Fitting a nanobody to a GNAT family N-acetyltransferase

How does a binder grip a surface where charged side chains, small nonpolar patches and exposed backbone lie side by side? Covering nonpolar atoms is usually favorable, but a polar group that gives up its water needs a new partner. The loops, strands and helices at this site on a GNAT family N-acetyltransferase pose both demands to a nanobody.

Target sequence: MPEPLIRPARPDDEDALARLDRETWSPLHEVRPAPPGPDEPFFRPTCGPDAHLVAEHDGRAVGYVRLLRPTALESHAHVLQICGLAVAAEARGKGAGRALVRAAVAEARRRGARRITLRVLGPNTVARTLYASEGFAVEGVLPGEFHVGGRYVDDVLMGRSLL

Starting nanobody: EVQLVESGGGLVQPGGSLRLSCAASGFLLSESYLYWVRQAPGKGLEWVSEIIGGSGETKYPQSVRGRFTISRDNAKNTLYLQMNSLRPEDTAVYYCAKVERIYPSPHRLSEKEVRGQGTLVTVSS

In silico complex, binder last:
């Protein structure tokens, strides 16, 4: 597969990204008990197209990354957080996830962030390995923080300085 | 208890102006993401303005840019929407809302929205 194009999301990506979210839902990396409903909107007022980068292959959205301020506090305005990362099953293992993470880091730098952060469930070793390979370091572990799929799982906090 | 109460709706002629108010209680506007949405008869919800309560940064869709202004008074804990140059297609129930991010996650954003009961704006001759 050729290198995916990474681009800003557009409003007309709504249906494709909503479908991607439903199709990639898993208790391995989600804290909600079920996938989004078919009528649940993907874009929302504080989380619209401008918060997303899309991986595209052959004119199709095959992944996205969501980058947001973690809170509305001014004392927290220097941090951006990866708050969503999804790659279609047919595009996995072909560099789309890494390309999306790199693009999120570049976008965070462009926006003047001093740090980029994320949270990942302890059992999600594929995602943790990807983030580590892109320069994110573990900054903390919250043991047994979520009860999902009948078990207690760690919440792993990772971050990367952009200075 | 978190509450949002909209007021200021009414009947107005095309080209006229209205100012909507949203009284907030149980939380601070200065720590919240805030917005106005509207629902025209038979239509879905349409976002019409957004403000970051701490910084005062605002965003608007093209449909209202230059005509609508969102603002807040953090001391009164009140959000406003100034609507000028009103058109018949602005007829809708207008709601104010806040959003809290509950579980920031690299794979899914979990958000809680609190919305008021709305105020009706009718633009007609």
């Amino acid at each position: 597969m050729p290198e995916p194009l990474i681009r800003p999301a557009r409003p007309d990506d709504e249906d494709a990204l909503a479908r991607l979210d439903r199709e990639t839902w898993s208790p391995l990396h989600e804290v909600r008990p079920a996938p989004p409903g078919p009528d649940e909107p993907f874009f929302r007022p504080t989380c619209g197209p401008d918060a997303h980068l899309v991986a595209e292959h052959d004119g199709r959205a095959v992944g996205y990354v969501r980058l947001l301020r973690p809170t509305a506090l001014e004392s927290h305005a220097h941090v951006l957080q990866i708050c969503g990362l999804a790659v279609a099953a047919e595009a996995r293992g072909k560099g789309a996830g890494r390309a999306l993470v790199r693009a999120a880091v570049a976008e965070a730098r462009r926006r003047g962030a001093r740090r980029i952060t994320l949270r990942v469930l302890g059992p999600n070793t594929v995602a943790r390995t990807l983030y580590a390979s892109e320069g994110f370091a573990v900054e903390g572990v919250l043991p047994g923080e979520f009860h999902v799929g009948g078990r207690y799982v760690d919440d792993v906090l990772m971050g990367r300085s952009l200075l | 208890e978190v509450q949002l109460v909209e007021s200021g709706g009414g009947l107005v002629q095309p080209g006229g102006s209205l100012r909507l108010s949203c009284a907030a209680s149980g939380f601070l506007l200065s720590e919240s993401y805030l917005y106005w949405v509207r629902q025209a008869p038979g239509k879905g919800l349409e976002w019409v303005s957004e403000i970051i309560g701490g910084s005062g940064e605002t965003k608007y869709p093209q449909s209202v840019r230059g005509r609508f202004t969102i603002s807040r008074d953090n001391a009164k804990n009140t959000l406003y929407l100034q609507m000028n140059s009103l058109r018949p297609e602005d007829t809708a129930v207008y709601y104010c809302a806040k959003v809290e991010r509950i579980y920031p996650s690299p794979h899914r954003l979990s958000e809680k929205e609190v919305r008021g009961q709305g105020t009706l704006v009718t633009v007609s001759s």

Every verdict on binding here comes from a prediction of the interface, so structures and outcomes alike are computed, not measured. Numbering runs sequentially along each chain and follows no antibody scheme. Each mutant is built on and compared with the working design, the best so far.

1. Q: What does Y33M/I52F/Y103M, with a swap in each binding loop (CDR), do? A: The mutant is predicted to bind worse. Originally, Tyr33 lies against target Thr46, Thr71 and Ala72, Ile52 meets target Arg69 and Ala72, and Tyr103 grazes target Phe146. The mutant cannot be placed reliably, and no single swap can be blamed.

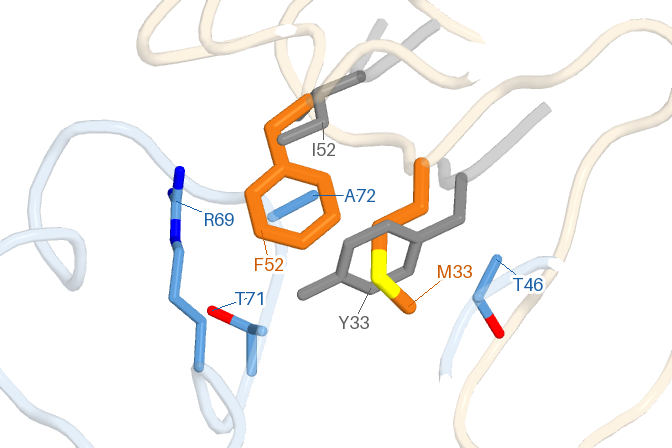
Y33M and I52F, with old side chains gray and new ones orange, beside target Thr46, Arg69, Thr71 and Ala72 in blue. Each close-up shows one of several predicted models, with close polar atoms joined by dashes; the text counts only contacts that most of the models share.

2. Q: How does S32G/Y35H/S55F fare in CDR1 and CDR2? A: The predicted effect is negative. Beforehand, Ser32 brushes target Ala72, Tyr35 rests on target Pro45, and the Ser55 backbone hydrogen-bonds to target Glu74. No dependable model emerges to show which contacts survive.

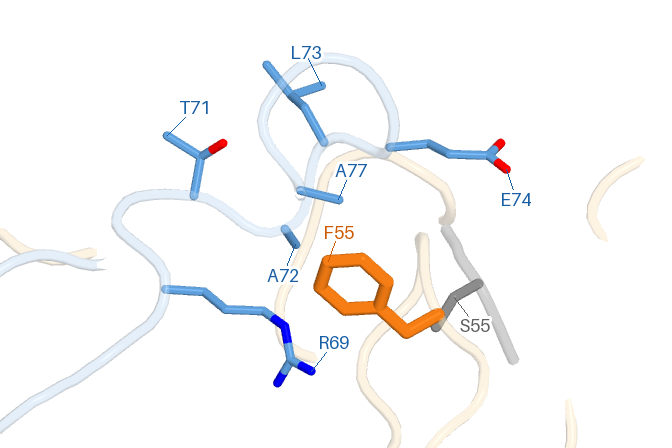
S55F near target Ala72, Leu73 and Glu74.

3. Q: What if R101Q/E111A removes two charges from CDR3? A: This is predicted to be deleterious. Arg101 hydrogen-bonds to the target backbone at Thr46 and Arg69, while Glu111 forms a salt bridge with target Arg44. Losing either anchor could matter, though the mutant's placement is uncertain.

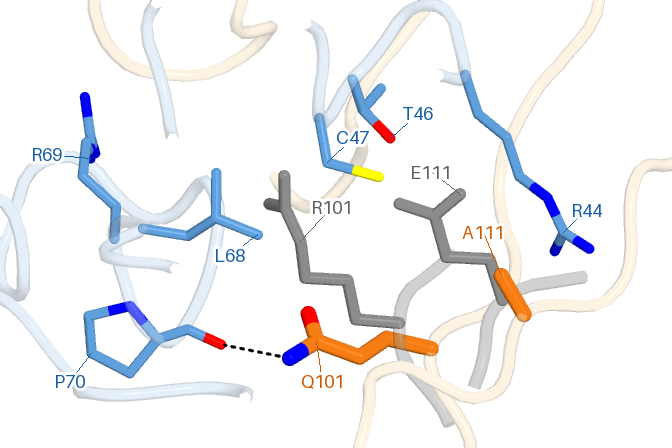
R101Q/E111A with target Arg44, Thr46, Leu68 and Arg69.

4. Q: What follows from L109Q in CDR3? A: It is predicted to be neutral, and the working design stays. Leu109 touches target Cys47, Arg66 and Leu68. Glutamine gives up that packing but keeps the backbone hydrogen bond with target Cys83, while binder Arg101 loses its bond to target Arg69. Leucine's packing therefore seems dispensable here.

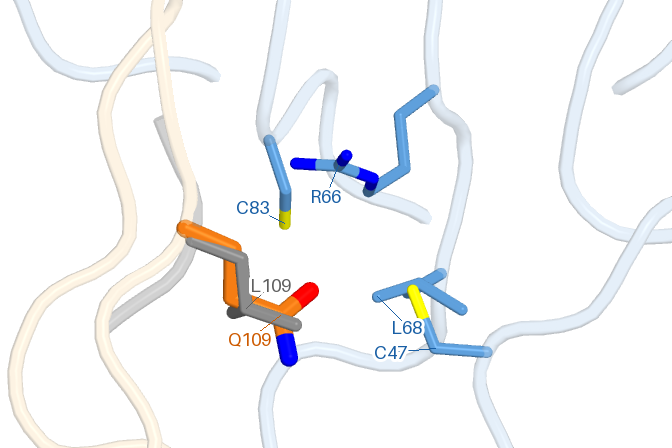
L109Q among target Cys47, Arg66, Leu68 and Cys83.

5. Q: And P104L/R108Y, also in CDR3? A: The mutant is predicted to bind better and becomes the working design. Pro104 only skims target Arg119, whereas Leu104 fits against target Gln81 and Cys83 and hydrogen-bonds to Gln81 through its backbone. Position 108 trades salt bridges with target Asp21 and Glu30 for contact with Val31 and Arg32. Binder Tyr103 gains a hydrogen bond to target Asp155, although Leu109 lets go of target Cys47 and Cys83. New packing and a backbone NH, which proline lacks, may outweigh the losses, but neither swap is tested alone.

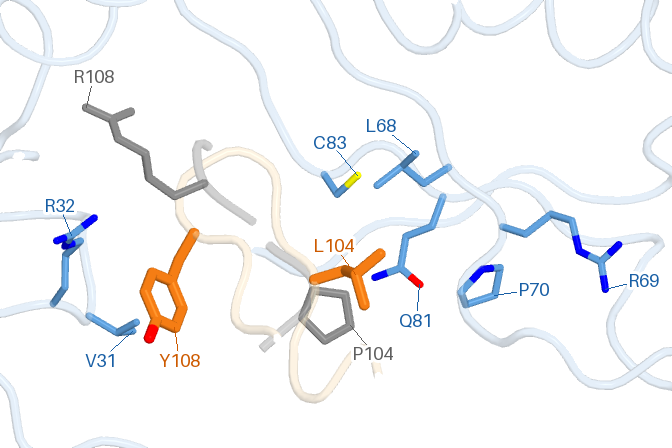
P104L/R108Y with target Val31, Arg32, Gln81 and Cys83.

6. Q: What does Y33N do in CDR1? A: It is expected to reduce affinity sharply. Tyr33 covers target Thr46, Thr71 and Ala72 and hydrogen-bonds to the Thr71 backbone. The mutant yields no trustworthy arrangement, but a small polar amide probably cannot replace the ring's broad face.

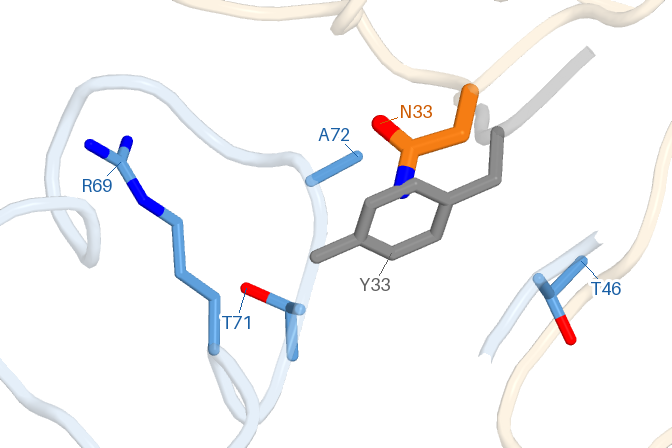
Y33N beside target Thr46, Arg69, Thr71 and Ala72.

7. Q: How about E31A/Y33F/E111D, across CDR1 and CDR3? A: The predicted effect is positive, and all three swaps carry forward. Phe33 lacks tyrosine's hydrogen bond but keeps its packing and adds target Arg69. Ala31 retains only slight contact with target Leu73, and Asp111 preserves the salt bridge to target Arg44. The hydroxyl at position 33 appears unnecessary, though the credit cannot be divided.

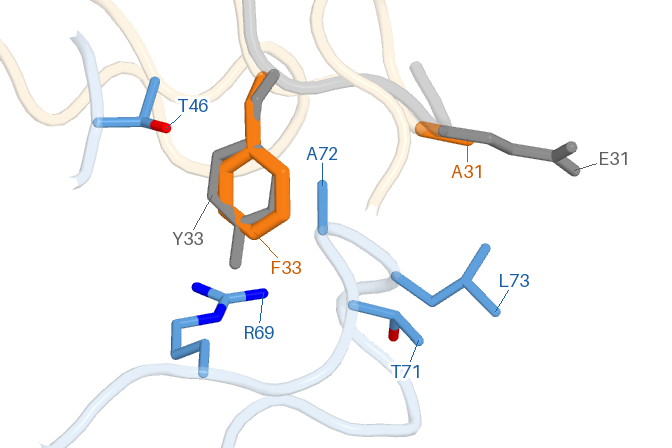
E31A and Y33F with target Thr46, Arg69, Thr71, Ala72 and Leu73.

8. Q: What comes of Y35V/G54H/H107Y, spanning all three CDRs? A: It is predicted to be strongly damaging. Val35 still meets target Pro45, and His54 leans on target Glu74, which glycine hardly reaches. Tyr107 exchanges histidine's hydrogen bond to target Glu30 for one to the target's Leu121 backbone. Elsewhere, binder Ser55 loses its bond to target Glu74 and binder Asp111 its salt bridge, which may cost more than the added contacts repay.

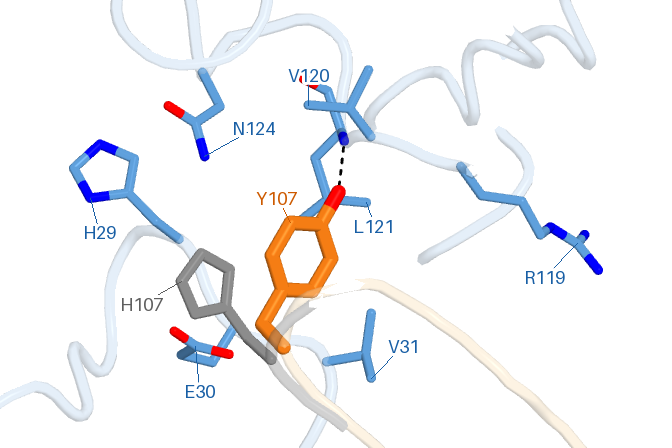
H107Y near target Glu30, Val120, Leu121 and Asn124.

9. Q: What about Y35N alone, in CDR1? A: This mutant is predicted to bind far worse. Asn35 scarcely reaches target Pro45, and binder Glu50 and Arg101 each lose a hydrogen bond to target Thr46. Aromatic rings stack well on proline, so Tyr35 plausibly supplies packing while steadying its polar neighbors.

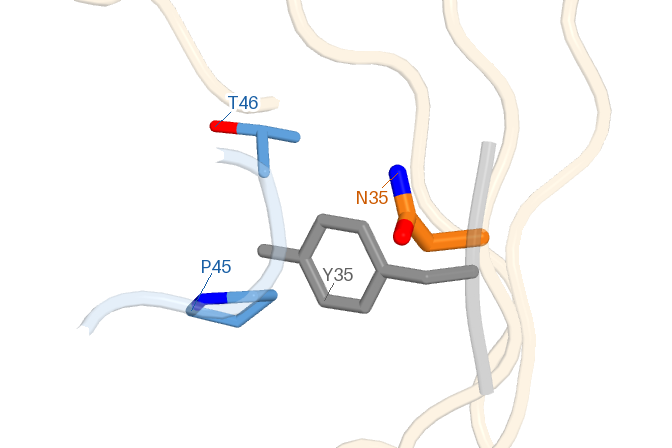
Y35N beside target Pro45 and Thr46.

10. Q: Where does F33T/G54H, in CDR1 and CDR2, lead? A: The predicted effect is strongly negative. Phe33 spans target Thr46, Arg69, Thr71 and Ala72, while Gly54 sits at the fringe of target Glu74. Without a reliable complex, the missing ring is only a suspect, though one consistent with Y33N.

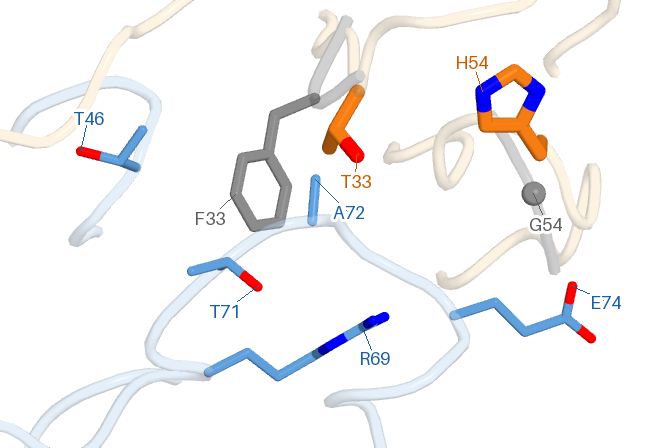
F33T/G54H with target Thr46, Arg69, Thr71, Ala72 and Glu74.

11. Q: What happens with F33L, an aromatic-to-aliphatic swap? A: It is predicted to be highly deleterious. Leu33 keeps target Thr46 and Ala72 but misses Arg69 and Thr71, and binder Ser55 loses its bond to target Glu74. Hydrophobicity alone seems insufficient without the ring's reach and flat shape.

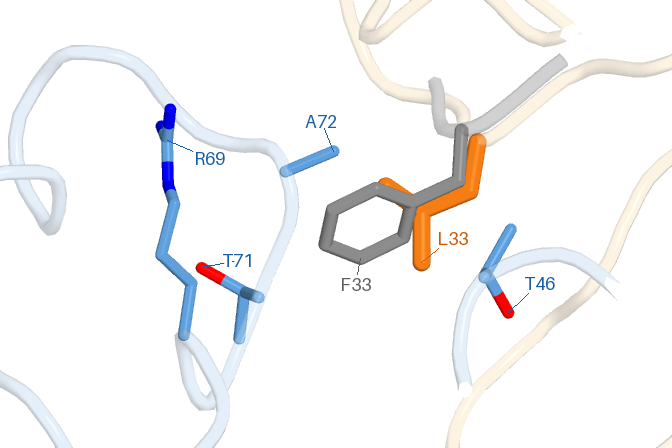
F33L beside target Thr46, Arg69, Thr71 and Ala72.

12. Q: How does F33W/Y103N/D111A compare? A: A large drop in affinity is expected. The swaps enlarge the CDR1 ring, remove the charge paired with target Arg44, and replace a CDR3 tyrosine that contacts target Arg119, Phe146 and Asp155. The mutant's position is unresolved, and tryptophan cannot be judged separately.

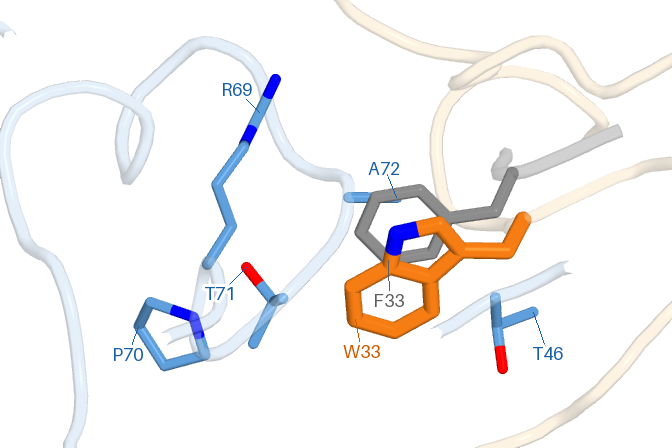
F33W near target Thr46, Arg69, Pro70, Thr71 and Ala72.

13. Q: What does P106S do in CDR3? A: It is predicted to be beneficial and joins the working design. Ser106 keeps proline's backbone hydrogen bond with target Leu85 and now bonds to the target's Arg119 backbone through both main chain and side chain. It also touches and hydrogen-bonds to target Tyr131. A freed NH and a small hydroxyl apparently suit this polar niche, even as binder His107 loses its packing against target Glu30.

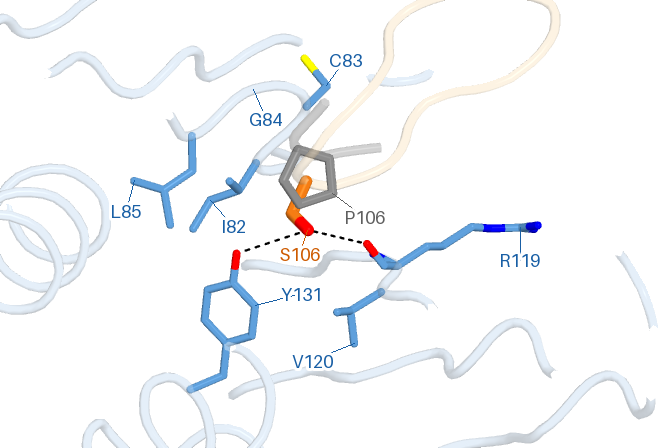
P106S among target Leu85, Arg119 and Tyr131.

14. Q: And A31P/E50L/G54S, in CDR1 and CDR2? A: The mutant is predicted to bind much worse. Pro31 gains contact with target Leu73, and Ser54 adds hydrogen bonds to target Ala72 and Glu74. Leu50 lies against target Pro45 and Thr46 but cannot reproduce glutamate's bond to the Thr46 backbone. Binder Phe33, Ser55 and Arg101 also each lose a contact, so disruption of the existing network may outweigh the gains.

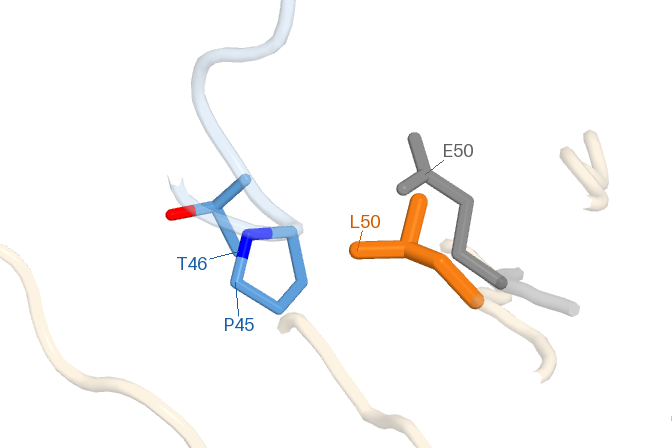
E50L beside target Pro45 and Thr46.

15. Q: What results from R101K/L104F in CDR3? A: It is predicted to be severely damaging. Arg101 hydrogen-bonds to target Thr46 and Arg69 and rests on Leu68, whereas lysine bonds only to the target's Pro70 backbone. Phe104 keeps the backbone bond to target Gln81 but no longer nestles against it. Lysine's charge probably cannot stand in for arginine's branched array of donors, although either swap may contribute.

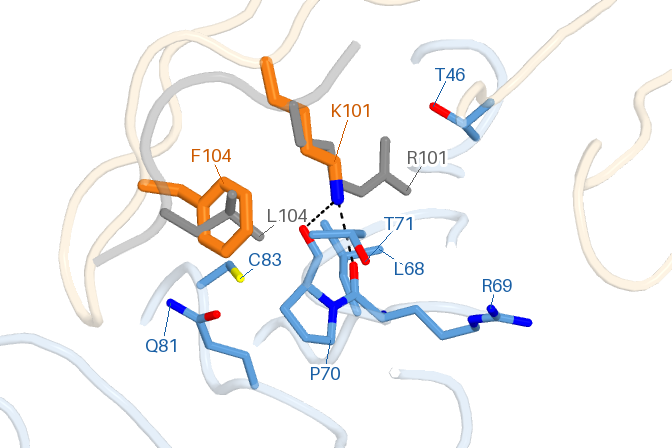
R101K/L104F with target Thr46, Arg69, Pro70, Gln81 and Cys83.

16. Q: How does Y108S/L109P, further along CDR3, turn out? A: It is expected to reduce affinity. Ser108 leaves target Val31 and Arg32 for a hydrogen bond to Glu30. Pro109 keeps target Arg66 but loses Leu68, and binder His107 loses its bond to target Asn124. Reduced packing or proline's backbone constraint could be responsible.

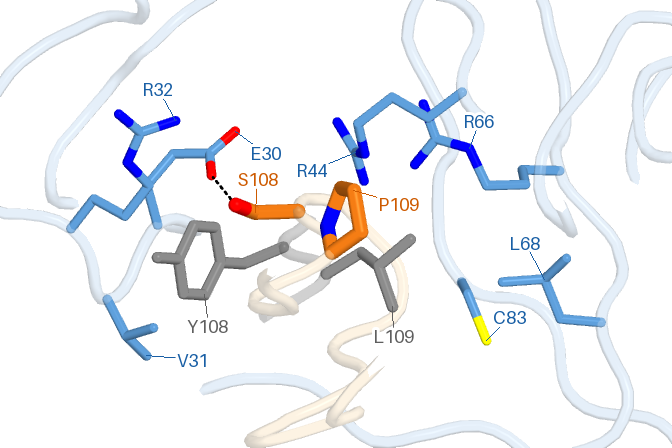
Y108S/L109P with target Glu30, Val31, Arg32, Arg66 and Leu68.

17. Q: What is the effect of E50Y in CDR2? A: It is predicted to be deleterious. Tyr50 still touches target Thr46 but lacks the hydrogen bond to its backbone. Binder Arg101 loses a bond to that threonine, and Phe33 parts from target Arg69. The same losses accompany Leu50, suggesting that glutamate helps organize this region.

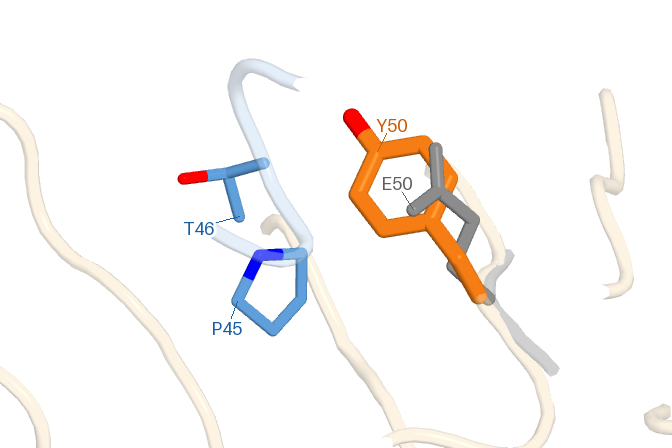
E50Y beside target Pro45 and Thr46.

The best design overall is mutant 13, which carries E31A/Y33F/P104L/P106S/R108Y/E111D. It is predicted to bind far better than the start, with moderate confidence in its modelled interface.

Final sequence: EVQLVESGGGLVQPGGSLRLSCAASGFLLSASFLYWVRQAPGKGLEWVSEIIGGSGETKYPQSVRGRFTISRDNAKNTLYLQMNSLRPEDTAVYYCAKVERIYLSSHYLSDKEVRGQGTLVTVSS

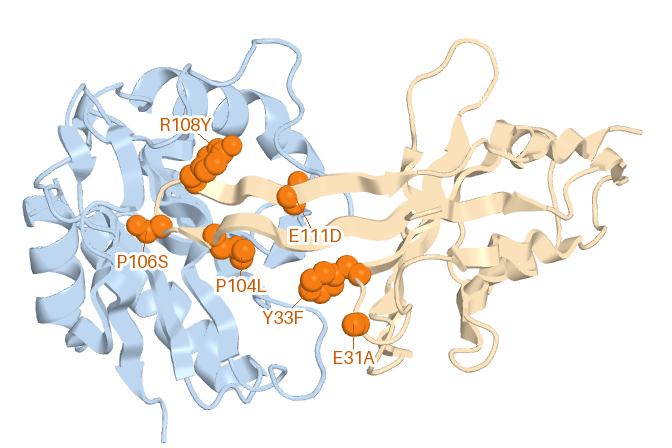
The whole final complex, with the target pale blue, the binder pale orange and side chains that differ from the start as orange spheres.

What, then, does this target want? Around its loops at Pro45 to Thr46 and Arg69 to Ala72, the predictions favor aromatic rings at binder positions 33 and 35, alongside hydrogen bonds from Glu50 and Arg101. Binder Trp47 and Ile52 add packing, while Lys59 and Asp111 pair with target Asp50 and Arg44, though none of these four is tested alone.

Within CDR3, the clearest predicted preference is for serine over proline at 106, where it reaches the target backbone and Tyr131. Leu104 and Tyr108 are favored as a pair, Tyr103 supplies a ring and a bond to target Asp155, and position 109 tolerates glutamine in the starting design.

The predictions argue against shrinking the rings at 33 and 35 or trading Glu50 for a bulky uncharged residue. Less directly, they disfavor replacing Arg101 or combining serine at 108 with proline at 109. They favor added contacts that leave the network around target Thr46 intact.